Biochemist: The target is a helix-turn-helix protein from Gammaproteobacteria: MNNRVQFIEADGRRAFAVVPIDLWDQLSALAEELDDAALYRDAKAADDGVRIPGAVAFAIAAGTHPVKAWREYRGLTQDALIERVGISKPFLSQIETGKRRFGAATLRALADALGVTADDLL

The starting nanobody, numbered sequentially, is: QVQLVESGGGLVQAGGSLRLSCTASGRTSDIYLMAWFRQAPGKEREFLATVFWRNGYRYYMDSVKGRFTISRDKGKNTVYLQMDSLKPEDTAVYYCTASATYGGFEQYWGQGTQVTVSS

A model of the two together, with the target as the first chain:
């Protein structure tokens, strides 16, 4: 049995996704959890300016790609993240090992899926 | 590529202060953060503090929080480490690093500068 998400393109960009209802319910629940975490972090940043968790700051300063640092902080596997973003696992792996740049659309999708701002990933 | 040059190390008495500088050159437009590490004789390299380049967010390890201050001057591509209330156990080689996103994600290290704190 295959849990594949299908995409419908418009203007050369993914415009719509077709998902099984069970997967949609899972993604919606996870999205709510990410939105809550992002709201909490936005409130903390407003109190002290911009804040980044110490574990993330340490990992990035030690050489971990920001996408990987945030993904691991959120407790997400690569498989979970690619499902949210709609990119291939090899592409994410190349991003996380620093072998691949990614464009603005991918940047936004990663930031949204990880519950961070684009600046946190640049 | 990014090149890093540290300066400001030296000998200081306990309780004294030093200010380290690290200037980045080369492809500096993609610097993501800069950081300070140190390595004392016979010990593992230790992360101390970092500053995120675009938004200025700073993070300190507990061992130096309250005594050390990291800051940046974006116009000079320079990060600073102000070290106050120095103790003999702060004696180490201090390294500057930069993490940059040019062509992917790369980390660069300076040559290090010696800090010696005498009793």
């Amino acid at each position: 049995m295959n849990n594949r998400v299908q995409f419908i393109e418009a203007d050369g960009r993914r415009a719509f996704a077709v998902v099984p209802i069970d997967l949609w319910d899972q993604l919606s629940a996870l999205a709510e959890e990410l939105d809550d975490a992002a709201l909490y972090r936005d409130a903390k940043a407003a109190d002290d300016g911009v804040r980044i968790p110490g574990a993330v700051a340490f990992a990035i300063a030690a050489g971990t790609h920001p996408v990987k640092a945030w993904r691991e902080y959120r407790g997400l596997t690569q498989d979970a993240l690619i499902e949210r973003v709609g990119i291939s696992k090899p592409f994410l792996s190349q991003i996380e090992t620093g072998k691949r740049r990614f464009g603005a659309a991918t940047l936004r999708a990663l930031a949204d899926a990880l519950g961070v701002t684009a600046d946190d990933l640049l | 590529q990014v090149q890093l040059v540290e300066s400001g190390g030296g000998l200081v008495q306990a309780g004294g202060s030093l200010r380290l500088s690290c200037t980045a050159s080369g492809r500096t437009s993609d610097i993501y953060l800069m950081a300070w590490f140190r390595q004392a004789p016979g010990k593992e390299r230790e992360f101390l503090a970092t500053v995120f380049w675009r938004n200025g967010y700073r993070y300190y390890m507990d061992s130096v929080k309250g005594r050390f201050t990291i800051s940046r001057d974006k116009g000079k591509n320079t990060v600073y480490l102000q070290m106050d209330s120095l103790k003999p156990e702060d004696t180490a080689v201090y390294y500057c690093t930069a993490s940059a996103t040019y062509g992917g994600f790369e980390q660069y290290w300076g040559q290090g500068t010696q800090v010696t704190v005498s009793s």

Structural biologist: All structures and binding effects here are computed rather than measured, and may be mistaken.

Biochemist: The first round is F52Y in the binder's CDR2, where the phenylalanine rests against target I52 and A57. What happens?

Structural biologist: It is predicted to bind worse. The tyrosine keeps I52 but loses A57, and the pose shifts. This nonpolar patch probably accommodates a hydroxyl poorly.

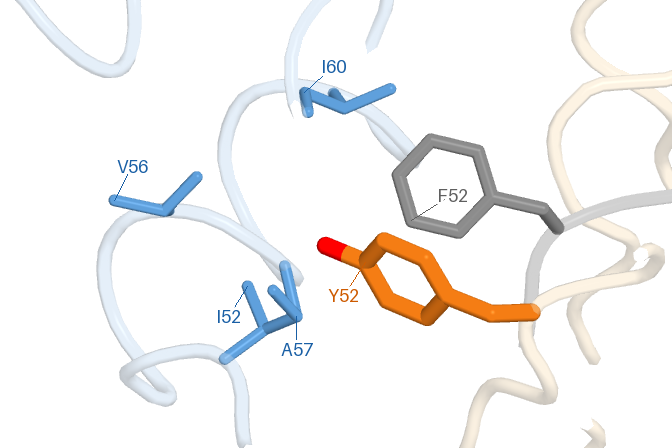
F52Y beside target I52, V56, A57 and I60, with the old side chain gray, the new one orange and target residues blue. Throughout, dashed lines are the polar contacts of just the one model drawn; some don't hold up in repeat predictions, and the text doesn't count them.

Biochemist: What about Y102R in CDR3? That tyrosine has no stable contact with the target.

Structural biologist: Predicted binding is essentially unchanged. The arginine finds no partner either, so the starting design remains the current lead.

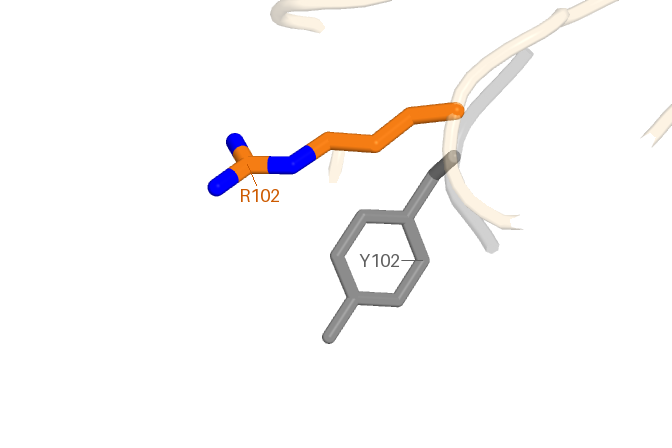
Y102R in superposition, with no target residue near enough to draw.

Biochemist: Next is Y57R/G104D. In CDR2, Y57 lies against target R51 and I52; in CDR3, G104 grazes target G98 and R101.

Structural biologist: The pair underperforms in silico. The arginine keeps I52 and forms a salt bridge with target D120, but leaves R51. The aspartate contacts G98, and the pose moves. Neither substitution can be blamed alone.

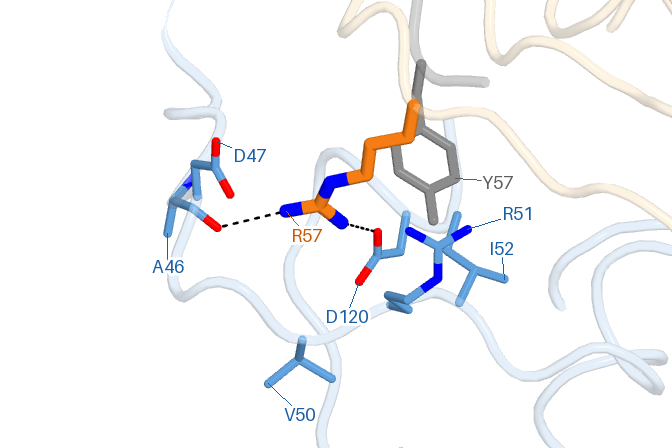
Y57R among target A46, D47, V50, R51, I52 and D120.

Biochemist: And D30S/Y57R? D30, in CDR1, makes no lasting target contact.

Structural biologist: This is also predicted to bind worse. S30 stays out of contact, R57 again trades target R51 for D120, and binder S99 gains a hydrogen bond to the target's I60 backbone in a shifted pose. Y57R is common to both setbacks, suggesting that its salt bridge does not repay the lost aromatic packing, though it never appears alone.

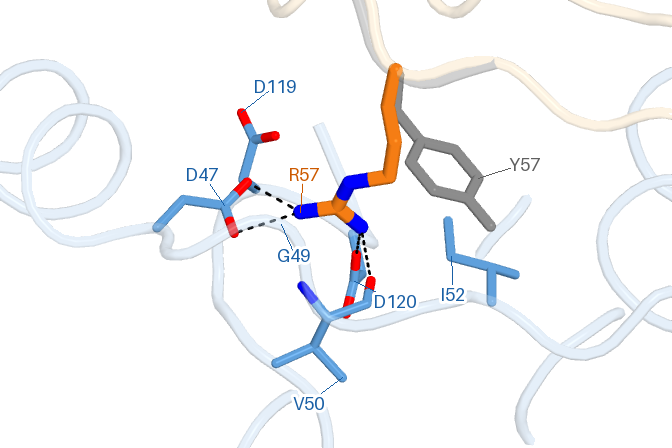
Y57R in superposition, near target D47, G49, V50, I52, D119 and D120.

Biochemist: How does Y32W fare? This CDR1 tyrosine nestles among target I60, P66, D120, L121 and L122, hydrogen-bonding to the D120 backbone.

Structural biologist: The calculation strongly disfavors it and cannot place the binder reliably. The double ring is probably too bulky for that pocket.

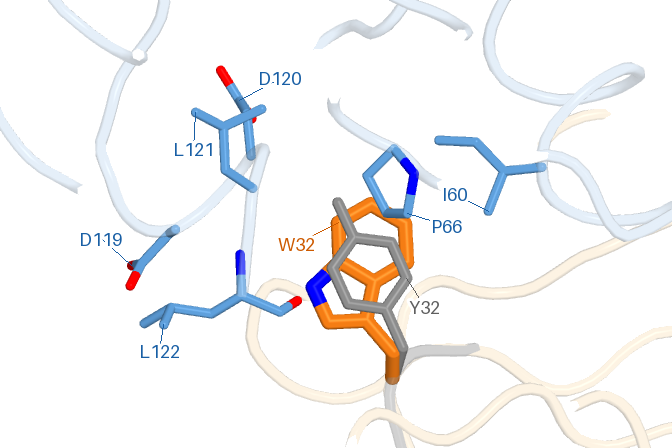
Y32W overlaid at target I60, P66, D119, D120, L121 and L122.

Biochemist: Then G103E/Q107D, both in CDR3. G103 brushes target G98 and R101, while Q107 hydrogen-bonds to the target's A61 backbone.

Structural biologist: Together they are predicted to diminish binding. E103 only skims G98, D107 bonds to the target's G63 backbone instead, and binder R54 loses its salt bridge to target D119. That loss may matter, but the two substitutions cannot be separated.

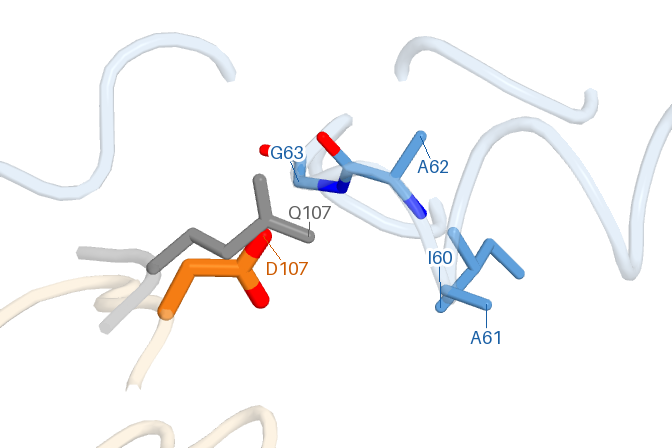
Q107D beside target I60, A61, A62 and G63.

Biochemist: What does L33T do? The CDR1 leucine sits against target I60 and A61.

Structural biologist: It underperforms in silico. Threonine hardly reaches I60 and loses A61, so this helical surface seems to need a longer hydrophobic side chain.

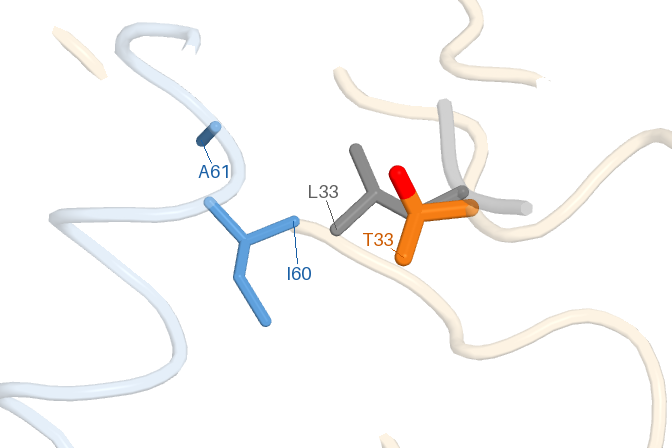
L33T next to target I60 and A61.

Biochemist: Now Y32H, replacing the tyrosine in the pocket between target I60, P66 and the C-terminal residues.

Structural biologist: This is predicted to boost binding and becomes the current lead. Histidine keeps the same neighbors, but its hydrogen bond goes to the backbone of target L122 instead of D120. Binder R54 also settles against target D119, and binder T101 against L122. A smaller polar ring plausibly fits more snugly, consistent with the tryptophan result.

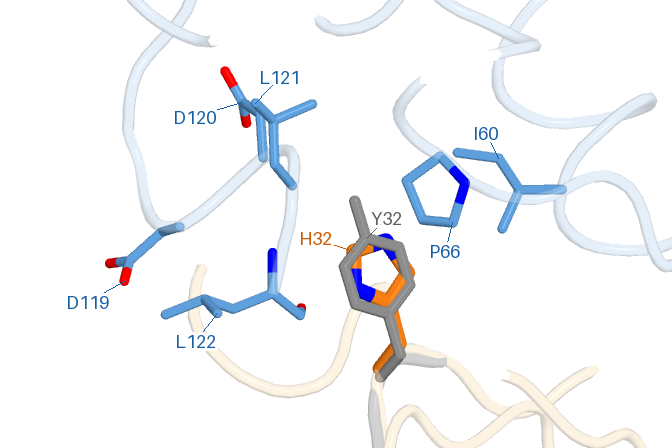
Y32H in superposition among target I60, P66, D119, D120, L121 and L122.

Biochemist: On that background, what about G104L? The glycine lightly touches target H65, G98 and R101.

Structural biologist: The calculation rates it about the same, so it is not kept. Leucine lies along target G98, K99 and R100, and binder T101 reaches target P66. The contacts don't explain why this brings no gain.

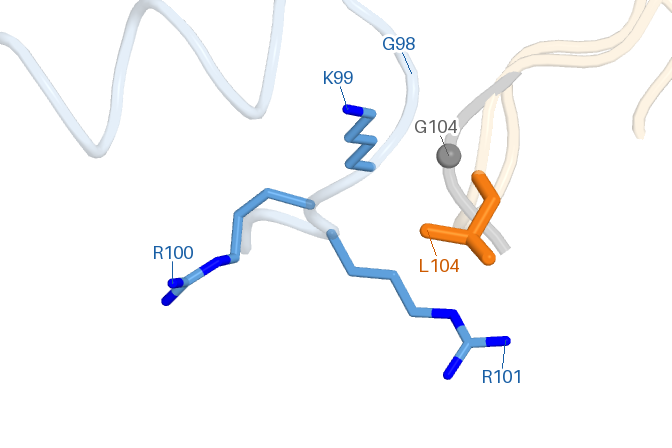
G104L alongside target G98, K99, R100 and R101.

Biochemist: And S99E? This CDR3 serine just skirts target I60 and A61.

Structural biologist: It is predicted to bind far worse, with no dependable pose. A long, charged side chain would likely be crowded against a nonpolar surface, with nothing to offset its charge.

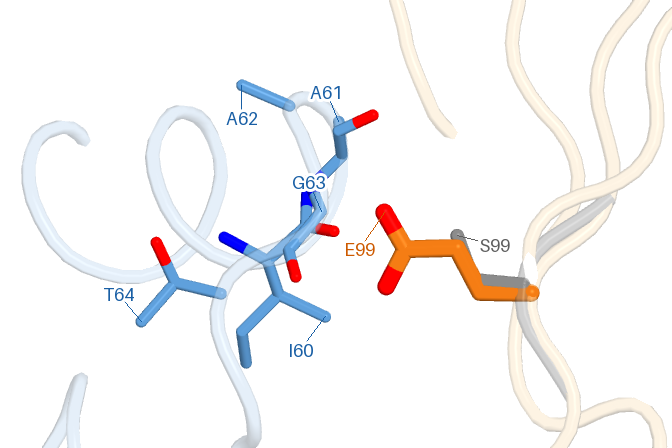
S99E overlaid near target I60, A61, A62, G63 and T64.

Biochemist: Next comes N55E/T101V. N55 in CDR2 grazes target D120, and T101 in CDR3 leans on target L122.

Structural biologist: The pair outperforms the current lead in silico and replaces it. E55 forms a salt bridge with target R51, despite sitting near the like charges of D119 and D120. V101 contacts both P66 and L122, while binder R54 exchanges packing against D119 for a hydrogen bond to its backbone. Either the charge pairing or the added hydrophobic contact could be responsible.

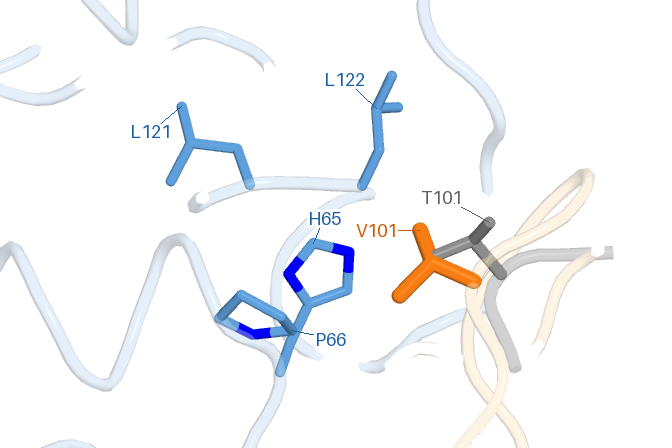
T101V near target H65, P66, L121 and L122.

Biochemist: What about S99V? In the current lead, the serine hydrogen-bonds to the target's I60 backbone.

Structural biologist: The calculation favors it, and it is carried forward. Valine gives up the hydrogen bond to nestle against I60, and binder F105 gains packing with target G98. Given the glutamate result, this spot appears to prefer a compact, nonpolar residue.

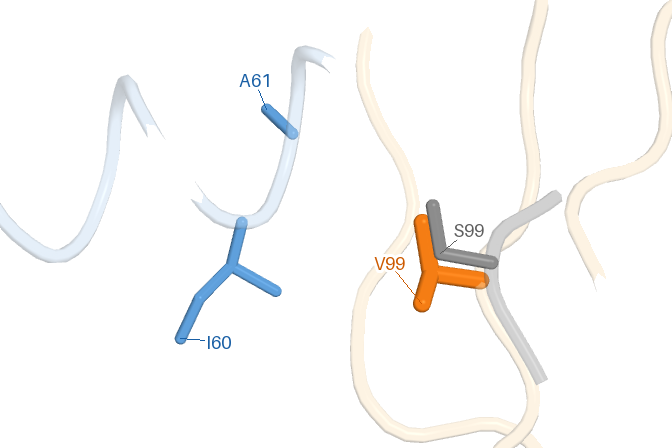
S99V beside target I60 and A61.

Biochemist: How about L33G/F52L? L33 covers target I60 and A61, and F52 covers target I52 and A57.

Structural biologist: Predicted binding is greatly diminished. Glycine makes no steady contact, and leucine retains only I52. Shrinking both probably hollows out the hydrophobic center of the interface, though their shares are unknown.

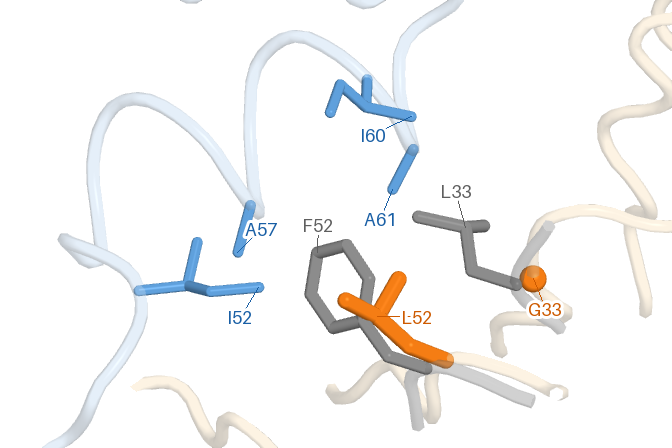
F52L/L33G with target I52, A57, I60 and A61.

Biochemist: And F52A/Y102N? F52 has those same partners, and Y102 now rests on target L122.

Structural biologist: This underperforms by a wide margin in silico. Alanine loses both contacts, asparagine only brushes target R101, and binder F105 comes away from G98. Both substitutions remove a ring from the interface, so either could contribute.

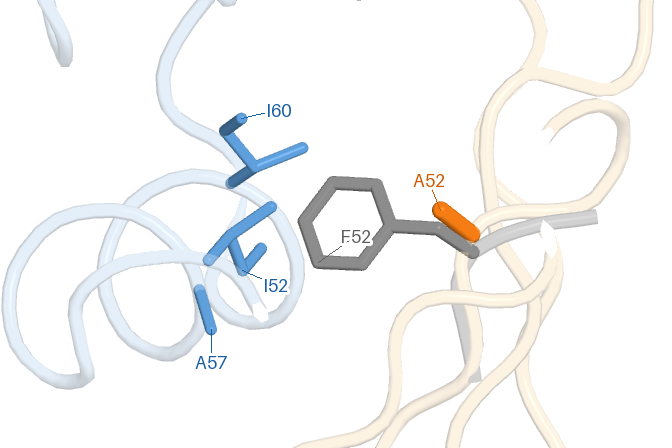
F52A near target I52, A57 and I60.

Biochemist: What of Y57H/F105W? Y57 lies against target R51 and I52, while F105 in CDR3 spans target G63, T64, H65, P66 and G98.

Structural biologist: The combination is predicted to bind worse and is dropped. Histidine keeps both partners, but tryptophan loses T64 and P66. The larger ring may fit that loop poorly, although a cost from histidine cannot be excluded.

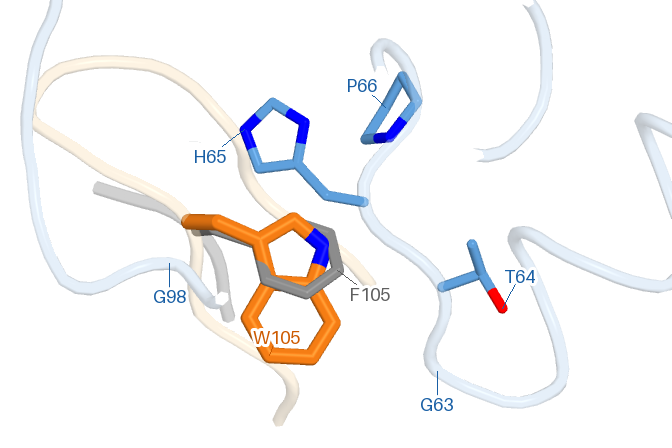
F105W against target G63, T64, H65, P66 and G98.

Biochemist: Which design comes out best overall?

Structural biologist: The one carrying Y32H/N55E/S99V/T101V. It has a confidently modelled interface and is predicted to bind far better than the start: QVQLVESGGGLVQAGGSLRLSCTASGRTSDIHLMAWFRQAPGKEREFLATVFWREGYRYYMDSVKGRFTISRDKGKNTVYLQMDSLKPEDTAVYYCTAVAVYGGFEQYWGQGTQVTVSS

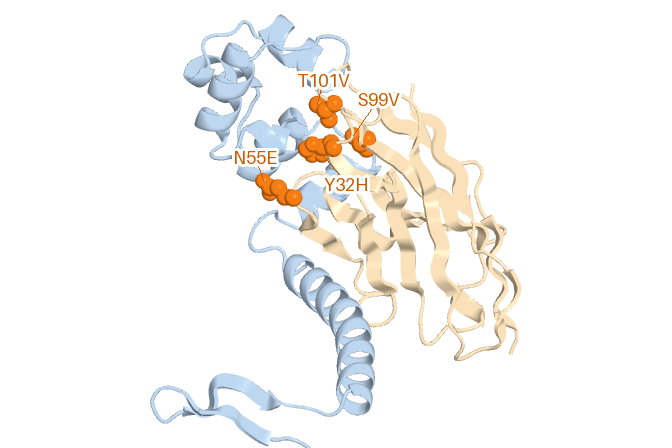
The whole final complex, with the target pale blue, the binder pale orange and the side chains that differ from the start as orange spheres.

Biochemist: So what does this target want from a binder?

Structural biologist: The predictions favor close hydrophobic coverage of target I52, A57, I60 and A61, supplied by binder L33, F52 and a compact valine at 99. Framework F37 and F47 and CDR2 Y59 add contacts, though their importance is untested. The pocket by the target's C-terminus favors a small, hydrogen-bonding ring at binder position 32, with V101 and Y102 covering target L122 nearby.

The best model also keeps binder Y57 against target R51 and I52, F105 along the G63 to P66 stretch, and Q107 bonded to the A61 backbone. Its salt bridges join binder R54 to target D119 and binder E55 to target R51.

The predictions argue against tryptophan at binder position 32, glutamate at 99, shortening L33, replacing F52 and, less certainly, arginine at 57. Extra contacts, such as those from leucine at 104, do not by themselves improve predicted binding.